The binder covers a largely nonpolar surface on a YCII-related domain-containing protein from Bacteroidota, where a methionine-rich helical face meets neighbouring strands and loops. It is a nanobody of 124 residues, numbered here sequentially along the chain rather than by an antibody scheme.

Target sequence: MKKFIVIYHSTPEANKEMAAATPKQQAKGMDAWMKWGAKCGAQLVDMGAPLVGGLAVALDGTSKKSRKNVSGYSILQADSMDKAKKLLKGHPHLKANAGCTLEINEVMPMPTM

Starting nanobody: QVQLVESGGGLVQAGGSLRLSCAASRRTDGINIIAWFRQAPGKEREFVAKIDTSDDSTTYGDSVKGRFTISRDKGKNTVYLQMDSLKPEDTAVYYCAAFDLRSYGVFVFGKIYWGQGTQVTVSS

Structure prediction before any mutation:
């Protein structure tokens, strides 16, 4: 199986709106993520974690706040990119806010030849 | 880490009953949902029932509502699924799952622990 990193993005505006979620909305979010995790089964290698405080680091070691809006990650495994993408259809993050998007990249193993 | 072991599956005639058990190997830190899912060949995993560990509230999938009952015994770290009025459509591998989920805003992260599954076959 191949591994894929899923990068979660959310704009500052989306984060503010989601932080104002009511307990009922939070419970609906919990239920949706639970169902997504179940859909993935063993193909969800690592549900991941929230990512905060992103910095863009320059060659000279200086840094500034990242503008990429990275807010979390997950690790999937699947036989192909197409199969991994099917797991992301209707993902709860995509449904949470218009400012919420996903990126998926295949993790390449170390070449042998 | 946490191991979940399902038992109680088997072959039963339509209209019959089975009781599934899901035993945890140890107490689990932060488990907030324990649930049953099922999967028939060629189908996606389907939600069956869940119990919220904070208040023991229960939720059921539409296809099993009124026929199945989830319950737990806190002292034994065991969750049960009583399945009554079984139909051939209930034939599946049944999985127990424990969810250690945390929220950050509307983001949800954490770990999911799966059992190996137990086969339920309902003959007509």
């Amino acid at each position: 199986m191949k591994k894929f990193i899923v990068i979660y993005h959310s704009t500052p505006e989306a984060n503010k709106e989601m932080a104002a979620a009511t307990p009922k909305q939070q419970a609906k979010g919990m239920d949706a993520w639970m169902k997504w995790g179940a859909k993935c089964g063993a193909q969800l290698v690592d549900m991941g974690a929230p990512l905060v405080g992103g910095l863009a680091v320059a060659l000279d070691g200086t840094s500034k706040k990242s503008r990429k809006n990275v807010s979390g990650y997950s690790i999937l495994q699947a036989d192909s990119m197409d199969k991994a993408k099917k797991l992301l259809k209707g993902h709860p993050h995509l449904k949470a806010n218009a400012g919420c998007t996903l990126e998926i990249n295949e993790v390449m193993p170390m070449p042998t030849m | 880490q946490v191991q979940l072991v399902e038992s109680g599956g088997g072959l039963v005639q339509a209209g019959g009953s089975l009781r599934l058990s899901c035993a945890a190997s140890r107490r689990t830190d932060g488990i907030n949902i324990i649930a049953w899912f099922r999967q028939a060949p060629g189908k996606e995993r389907e939600f069956v029932a869940k119990i919220d560990t904070s208040d023991d509230s229960t939720t059921y999938g539409d296809s099993v509502k009124g026929r199945f009952t989830i319950s737990r015994d806190k002292g034994k770290n065991t969750v049960y699924l009583q399945m009554d009025s079984l139909k051939p459509e209930d034939t599946a591998v049944y999985y127990c799952a424990a969810f250690d989920l945390r929220s950050y805003g509307v983001f949800v992260f954490g770990k999911i622990y799966w059992g190996q599954g137990t086969q339920v076959t309902v003959s007509s």

In the starting design, CDR3 supplies most of the contacts, lying against the target's helical Met30, Trp33 and Met34 and the loop from Met47 to Val52. Framework aromatics rest on the same helix, and the binder's Lys50 forms a salt bridge with the target's Asp31. All structures and binding changes described here are computational predictions, not observations.

## Variant 1: Gly110

The change is glycine 110 to threonine, in CDR3, where the glycine only grazes the target's Met47 and Gly48. Predicted binding is greatly reduced, and the starting design remains the running best. No reliable pose emerges, so contacts cannot explain the loss.

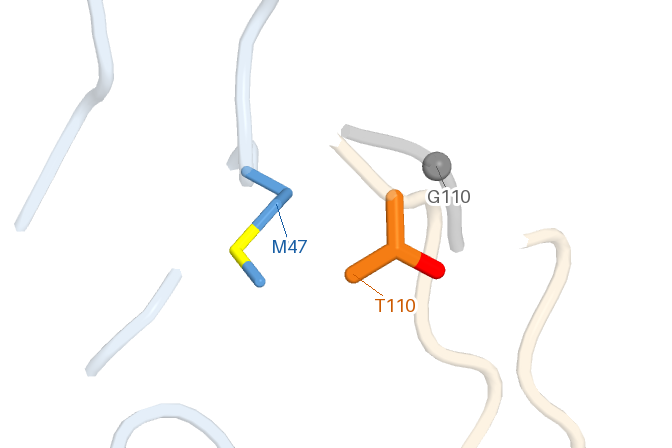
Glycine 110 to threonine beside Met47, with the old residue in gray, the new in orange and the target in blue. Only one of the repeated predictions is pictured each time, with dashes for its possible hydrogen bonds; only those that persist from model to model count as bonds in the text.

## Variant 2: Gly110

The same glycine beside the target's loop is changed again, glycine 110 to tyrosine. What follows for modelled binding is severe impairment. The complex is too uncertain to interpret, though a ring may simply need more room than exists here.

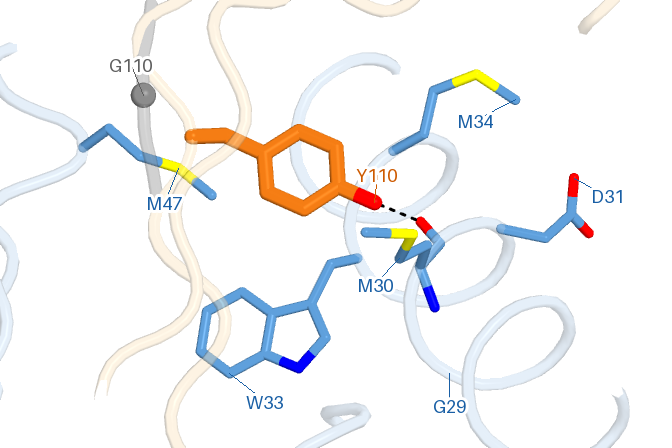
Glycine 110 to tyrosine, with target residues including Met30, Trp33, Met34 and Met47.

## Variant 3: Ile112

Isoleucine 112 to tryptophan enlarges a CDR3 side chain that rests on the target's Gly37 and Met47. Per the model, this sharply lowers affinity. The binder has no dependable placement, so crowding by the indole is only a guess.

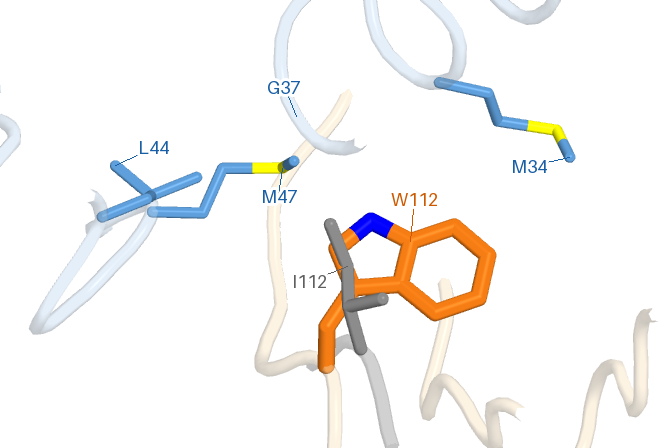
Isoleucine 112 to tryptophan, with the target's Met34, Gly37, Leu44 and Met47.

## Variant 4: Gly110

Glycine 110 to arginine puts a long, charged side chain where the binder skims the target's Met47 and Gly48. Expected binding is much reduced, again without a trustworthy pose. Three chemically different replacements fare alike, suggesting that glycine's small size or backbone freedom matters.

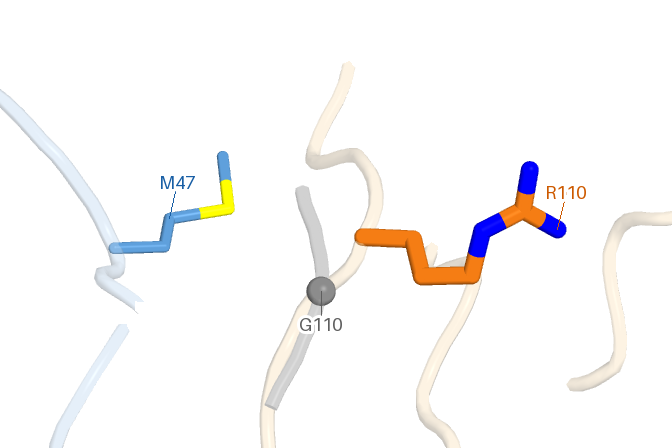
Glycine 110 to arginine, near the target's Met47.

## Variant 5: Phe109

CDR3 is changed by phenylalanine 109 to leucine, removing a ring that lies on the target's Ala49 and Pro50. The prediction is essentially no net effect, and the starting design stays. Leucine keeps both partners and adds the target's Trp33, Met47 and Gly48. Either hydrophobic shape seems acceptable, and more contacts need not mean a better design.

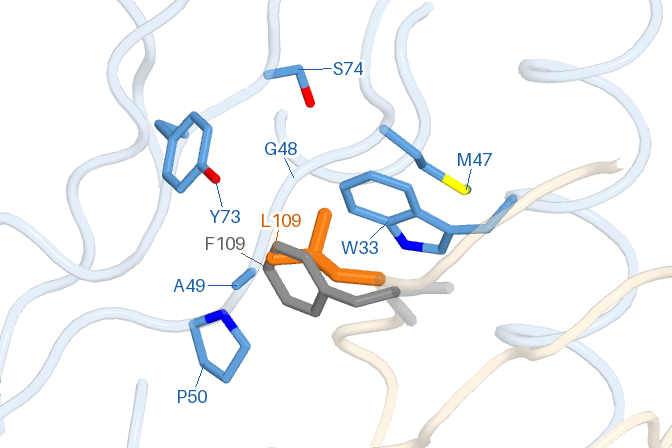
Phenylalanine 109 to leucine, with target residues including Trp33, Met47, Ala49 and Pro50.

## Variant 6: Ser103

Serine 103 to arginine lengthens a CDR3 residue that only brushes the target's Met30. Per the model, this boosts affinity, and the variant becomes the running best. Arginine lies against the target's Met18 and Gln26 and hydrogen bonds to the Gln26 backbone. Its long stem and polar tip probably reach partners that serine cannot.

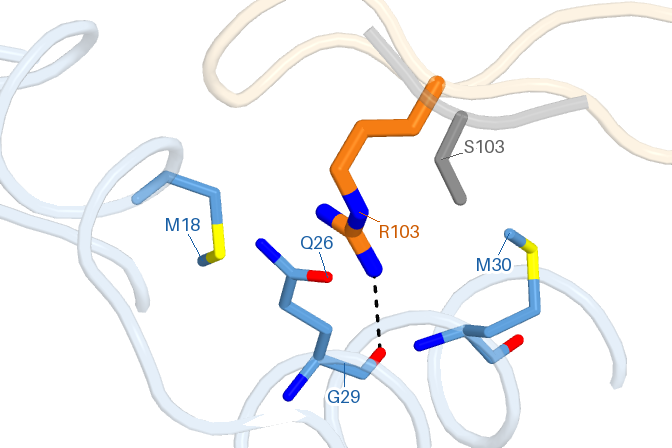
Serine 103 to arginine, with the target's Met18, Gln26, Gly29 and Met30.

## Variant 7: Asp100

Aspartate 100 to asparagine neutralizes a CDR3 residue with no lasting target contact. Predicted binding is reduced, and the change is dropped. Asparagine also stays clear of the target, so contacts offer no explanation; the charge may help shape the binder's loop.

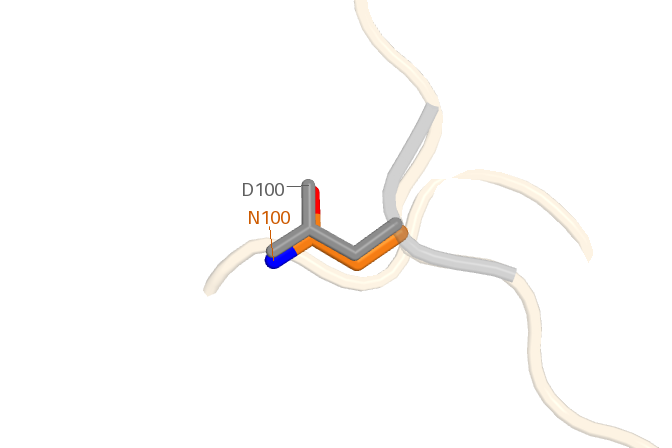
Aspartate 100 to asparagine, with no target residue near enough to show.

## Variant 8: Val108

The binder is changed by valine 108 to leucine, where CDR3 sits against the target's Met30 and Trp33. What follows is a large computed impairment. Leucine keeps those partners, but despite some new contacts elsewhere, the binder's Phe47 and Leu101 lose the target's Met34, and its Phe107 loses the target's Tyr8. The extra bulk plausibly shifts the surrounding interface.

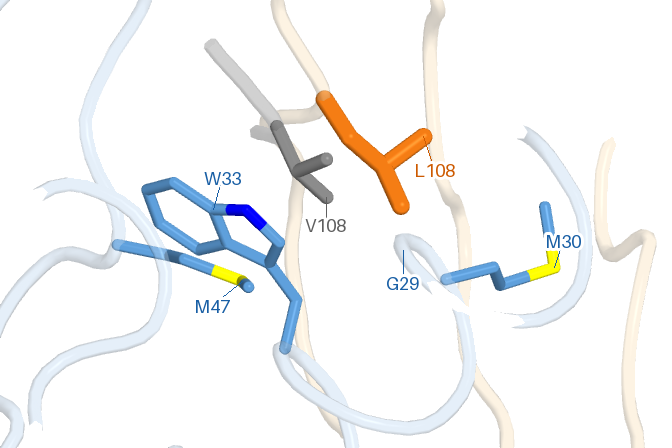
Valine 108 to leucine, with the target's Gly29, Met30, Trp33 and Met47.

## Variant 9: Val108

Valine 108 to aspartate brings a charge to the same contact with the target's Met30 and Trp33. The model predicts much lower affinity, so valine stays. Aspartate still touches both and hydrogen bonds to the Met30 backbone, but that probably cannot repay the cost of stripping water from a carboxylate among nonpolar neighbours.

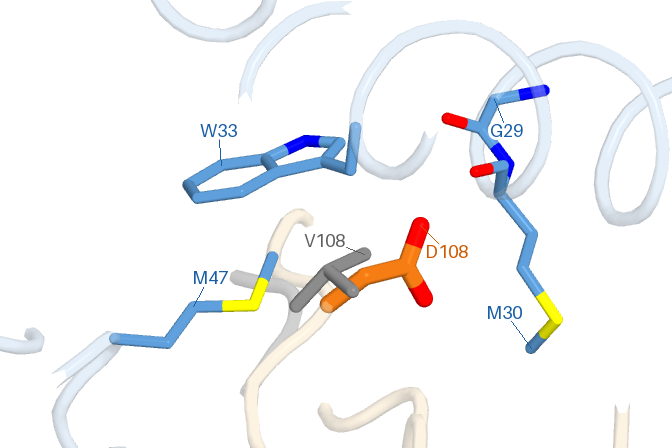
Valine 108 to aspartate, with the target's Gly29, Met30, Trp33 and Met47.

## Variant 10: Gly105

Glycine 105 to alanine adds a methyl group where CDR3 lightly meets the target's Asn15 and Met18. Predicted binding is about unchanged, and the running best keeps glycine. Alanine settles against Asn15, a contact that apparently adds little.

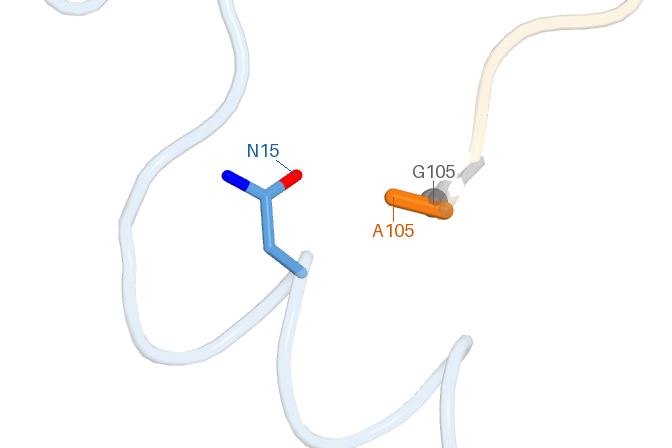
Glycine 105 to alanine, beside the target's Asn15.

## Variant 11: Arg103

Arginine 103 to leucine replaces the side chain that touches the target's Met18 and hydrogen bonds to Gln26. Strong impairment of modelled binding follows, and arginine is retained. Leucine contacts the target's Gln26 and Met30 without the hydrogen bond, while the binder's Leu101 loses the target's Met34. Nonpolar packing alone seems a poor substitute for arginine's reach and polar tip.

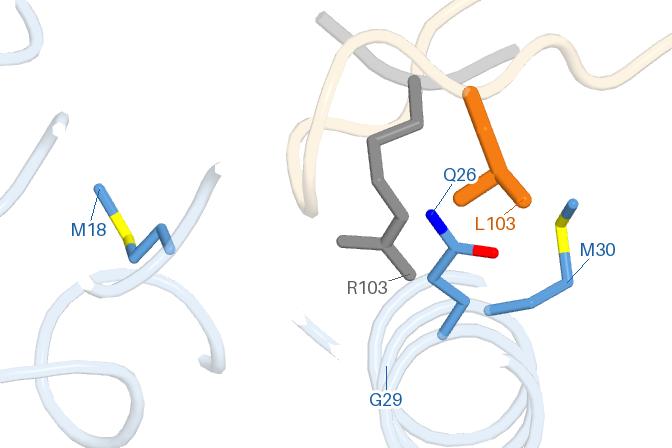
Arginine 103 to leucine, with the target's Met18, Gln26, Gly29 and Met30.

## Variant 12: Asp52, Tyr104 and Val106

This variant combines aspartate 52 to glutamate, tyrosine 104 to phenylalanine and valine 106 to glycine. The aspartate, in CDR2, has no stable target contact. In CDR3, the tyrosine lies on the target's Pro50 and Val52, while the valine touches its Ala14 and Met18 and makes a backbone hydrogen bond to Asn15.

Per the model, the combination raises affinity, and all three changes enter the running best. Glutamate remains out of contact, phenylalanine keeps tyrosine's partners, and glycine only skims the target's Met18 and Trp33. Contacts do not explain the gain; the loop may settle more easily, but no single change can be credited.

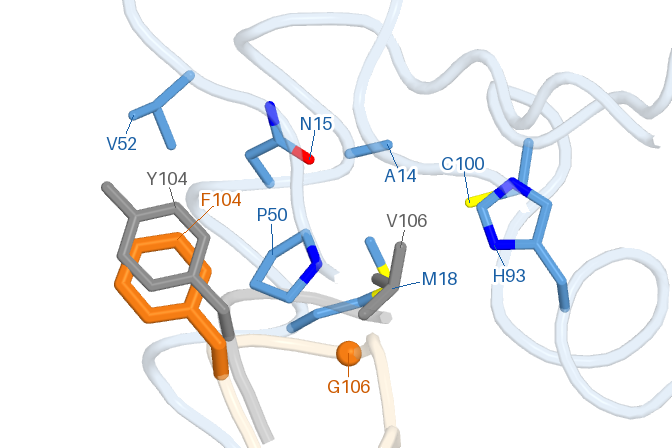
Valine 106 to glycine and tyrosine 104 to phenylalanine, with target residues including Ala14, Asn15, Met18, Pro50 and Val52.

## Variant 13: Asn32, Arg103 and Phe104

The changes are asparagine 32 to serine in CDR1, arginine 103 to serine and phenylalanine 104 to tyrosine. On the target, the asparagine grazes Met30, the arginine hydrogen bonds to Gln26, and the phenylalanine covers Pro50 and Val52. Predicted binding is reduced, and none is kept. Ser32 makes no lasting contact, Ser103 only brushes the target's Met30, and Tyr104 keeps the ring's partners. Losing arginine is a likely cause, given variant 6, though it is not isolated here.

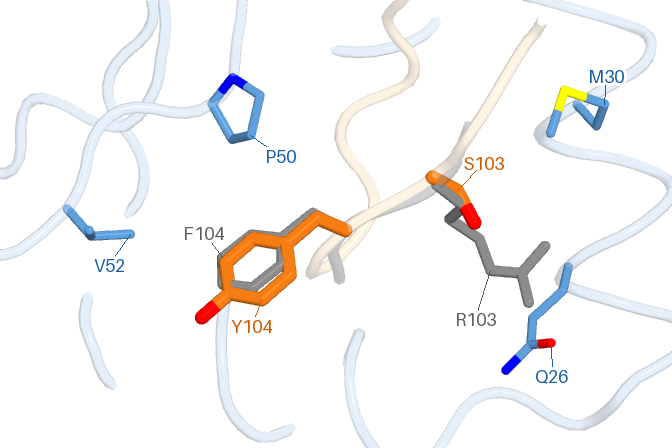
Phenylalanine 104 to tyrosine and arginine 103 to serine, with the target's Gln26, Met30, Pro50 and Val52.

## Variant 14: Phe107

CDR3 is changed by phenylalanine 107 to leucine, where the ring sits among the target's Tyr8, Trp33, Gly48, Ala49, Pro50 and Gly72. What follows for computed binding is enhancement, giving a new running best. Leucine touches the target's Tyr8, Trp33, Ser71 and His93, and the binder's Phe109 gains the target's Tyr8, Met47 and Gly48. A smaller residue may let that nearby ring seat better.

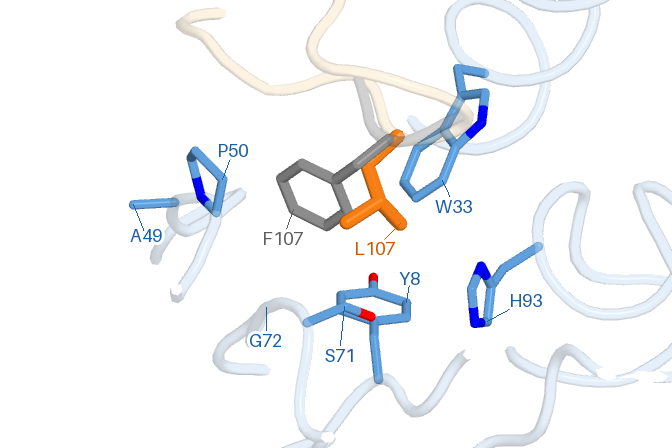
Phenylalanine 107 to leucine, with target residues including Tyr8, Trp33, Ser71 and His93.

## Variant 15: Leu101

Leucine 101 to proline alters a CDR3 residue that spans the target's Met30, Met34 and Met47. Per the model, affinity falls steeply, and leucine stays. Proline reaches only Met30, and the binder's Phe47 and Lys50 also lose the target's Met34. Shorter reach and a constrained backbone probably both disturb the methionine packing.

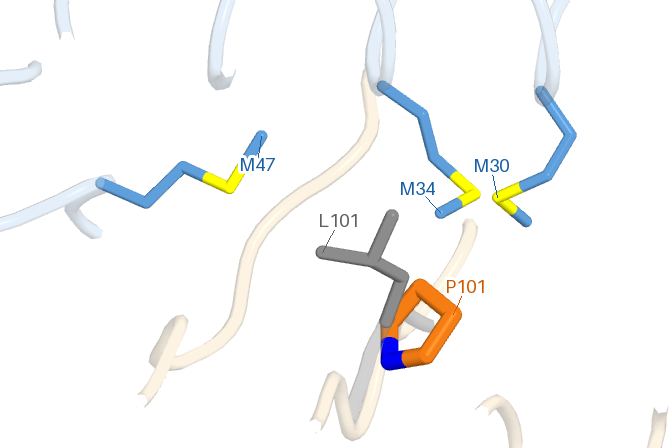
Leucine 101 to proline, with the target's Met30, Met34 and Met47.

## Variant 16: Lys50, Phe104 and Val108

Lysine 50 to asparagine, in CDR2, comes with phenylalanine 104 to methionine and valine 108 to phenylalanine. On the target, the lysine pairs with Asp31 and touches Met34, the phenylalanine covers Pro50 and Val52, and the valine meets Met30 and Trp33. Expected binding is greatly reduced, and the set is discarded. The salt bridge disappears, Met104 retains only the target's Pro50, and Phe108 adds the target's Gly29. Lost charge pairing, thinner packing and crowding could each contribute.

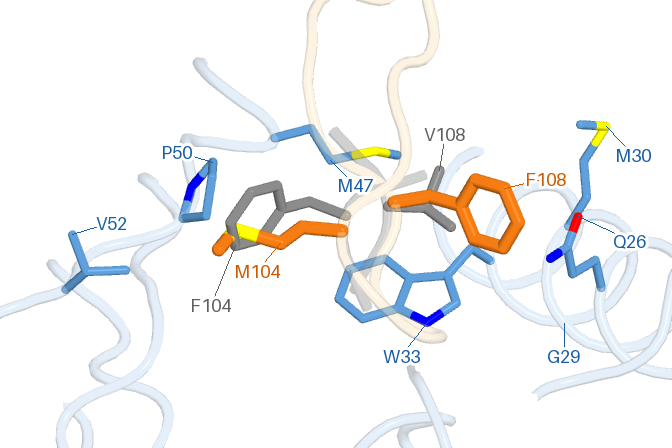
Valine 108 to phenylalanine and phenylalanine 104 to methionine, with target residues including Gly29, Met30, Trp33, Pro50 and Val52.

## Variant 17: Leu107

The binder is changed by leucine 107 to proline, at its contact with the target's Tyr8, Trp33, Ser71 and His93. Little net effect on binding is predicted, and leucine is retained. Proline keeps only Trp33, while the binder's Arg103 gains a hydrogen bond to the target's Met18 backbone. That bond, or a stiffer loop, may offset the lost packing.

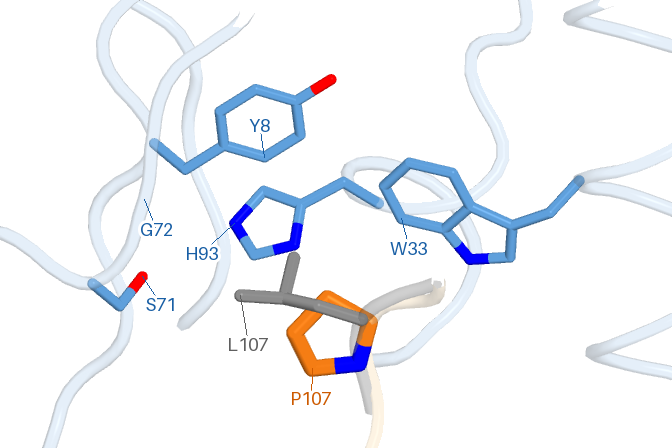
Leucine 107 to proline, with the target's Tyr8, Trp33, Ser71, Gly72 and His93.

## Variant 18: Arg103, Gly106 and Gly110

Arginine 103 to asparagine is combined with glycine 106 to alanine and glycine 110 to alanine. The arginine hydrogen bonds to the target's Gln26, Gly106 skims its Met18 and Trp33, and Gly110 grazes its Met47. Per the model, this greatly lowers affinity, and the running best stands. The new residues rest on the target's Met30, Met18 and Met47 respectively, while the binder's Leu101 loses the target's Met34 and Met47. The result fits the earlier sensitivity at positions 103 and 110, but their shares cannot be separated.

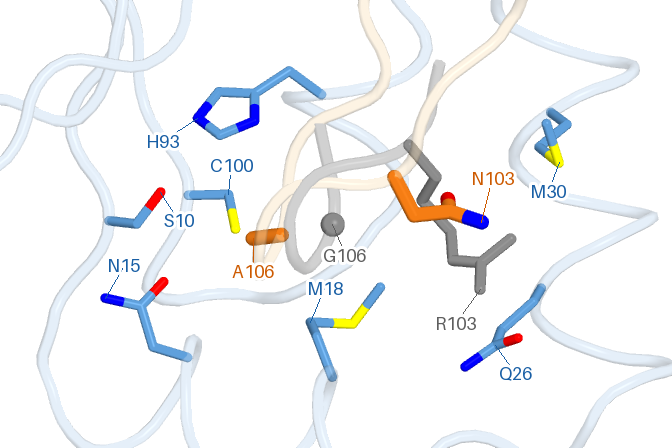
Glycine 106 to alanine and arginine 103 to asparagine, with target residues including Asn15, Met18, Gln26 and Met30.

## What the predictions favor

The best design overall is variant 14, predicted to bind far better than the start, with a confidently modelled interface. It carries aspartate 52 to glutamate, serine 103 to arginine, tyrosine 104 to phenylalanine, valine 106 to glycine and phenylalanine 107 to leucine.

Final nanobody: QVQLVESGGGLVQAGGSLRLSCAASRRTDGINIIAWFRQAPGKEREFVAKIETSDDSTTYGDSVKGRFTISRDKGKNTVYLQMDSLKPEDTAVYYCAAFDLRRFGGLVFGKIYWGQGTQVTVSS

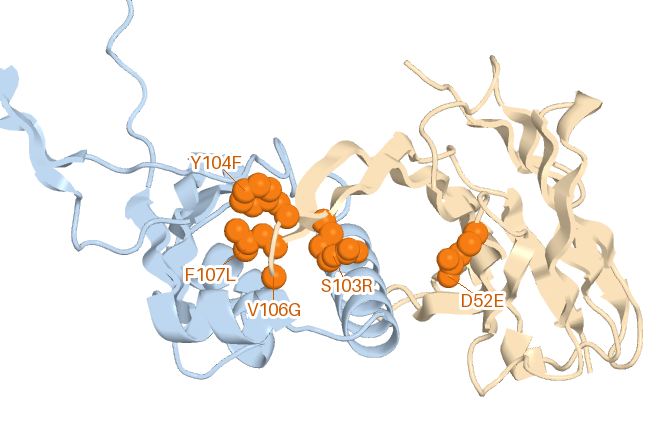
The whole final complex, with the target pale blue, the binder pale orange and side chains that differ from the start as orange spheres.

The predictions favor a hydrophobic CDR3 with carefully sized side chains. Leu101 spans the target's methionines, compact Val108 fits against its Met30 and Trp33, and an aromatic ring at 104 covers its Pro50 and Val52. Binder position 107 prefers leucine to phenylalanine and tolerates proline, while 109 accepts phenylalanine or leucine. The binder's Ile33, Phe37, Phe47, Phe99 and Trp114 cover the helix, though none is varied.

Among polar contacts, the best supported is Arg103 reaching the target's Gln26. The salt bridge from Lys50 to the target's Asp31 also seems worth keeping, although it is never tested alone.

The predictions argue against a side chain at binder position 110, extra bulk or negative charge at 108, tryptophan at 112, proline at 101, shorter replacements for Arg103, and asparagine in place of Asp100.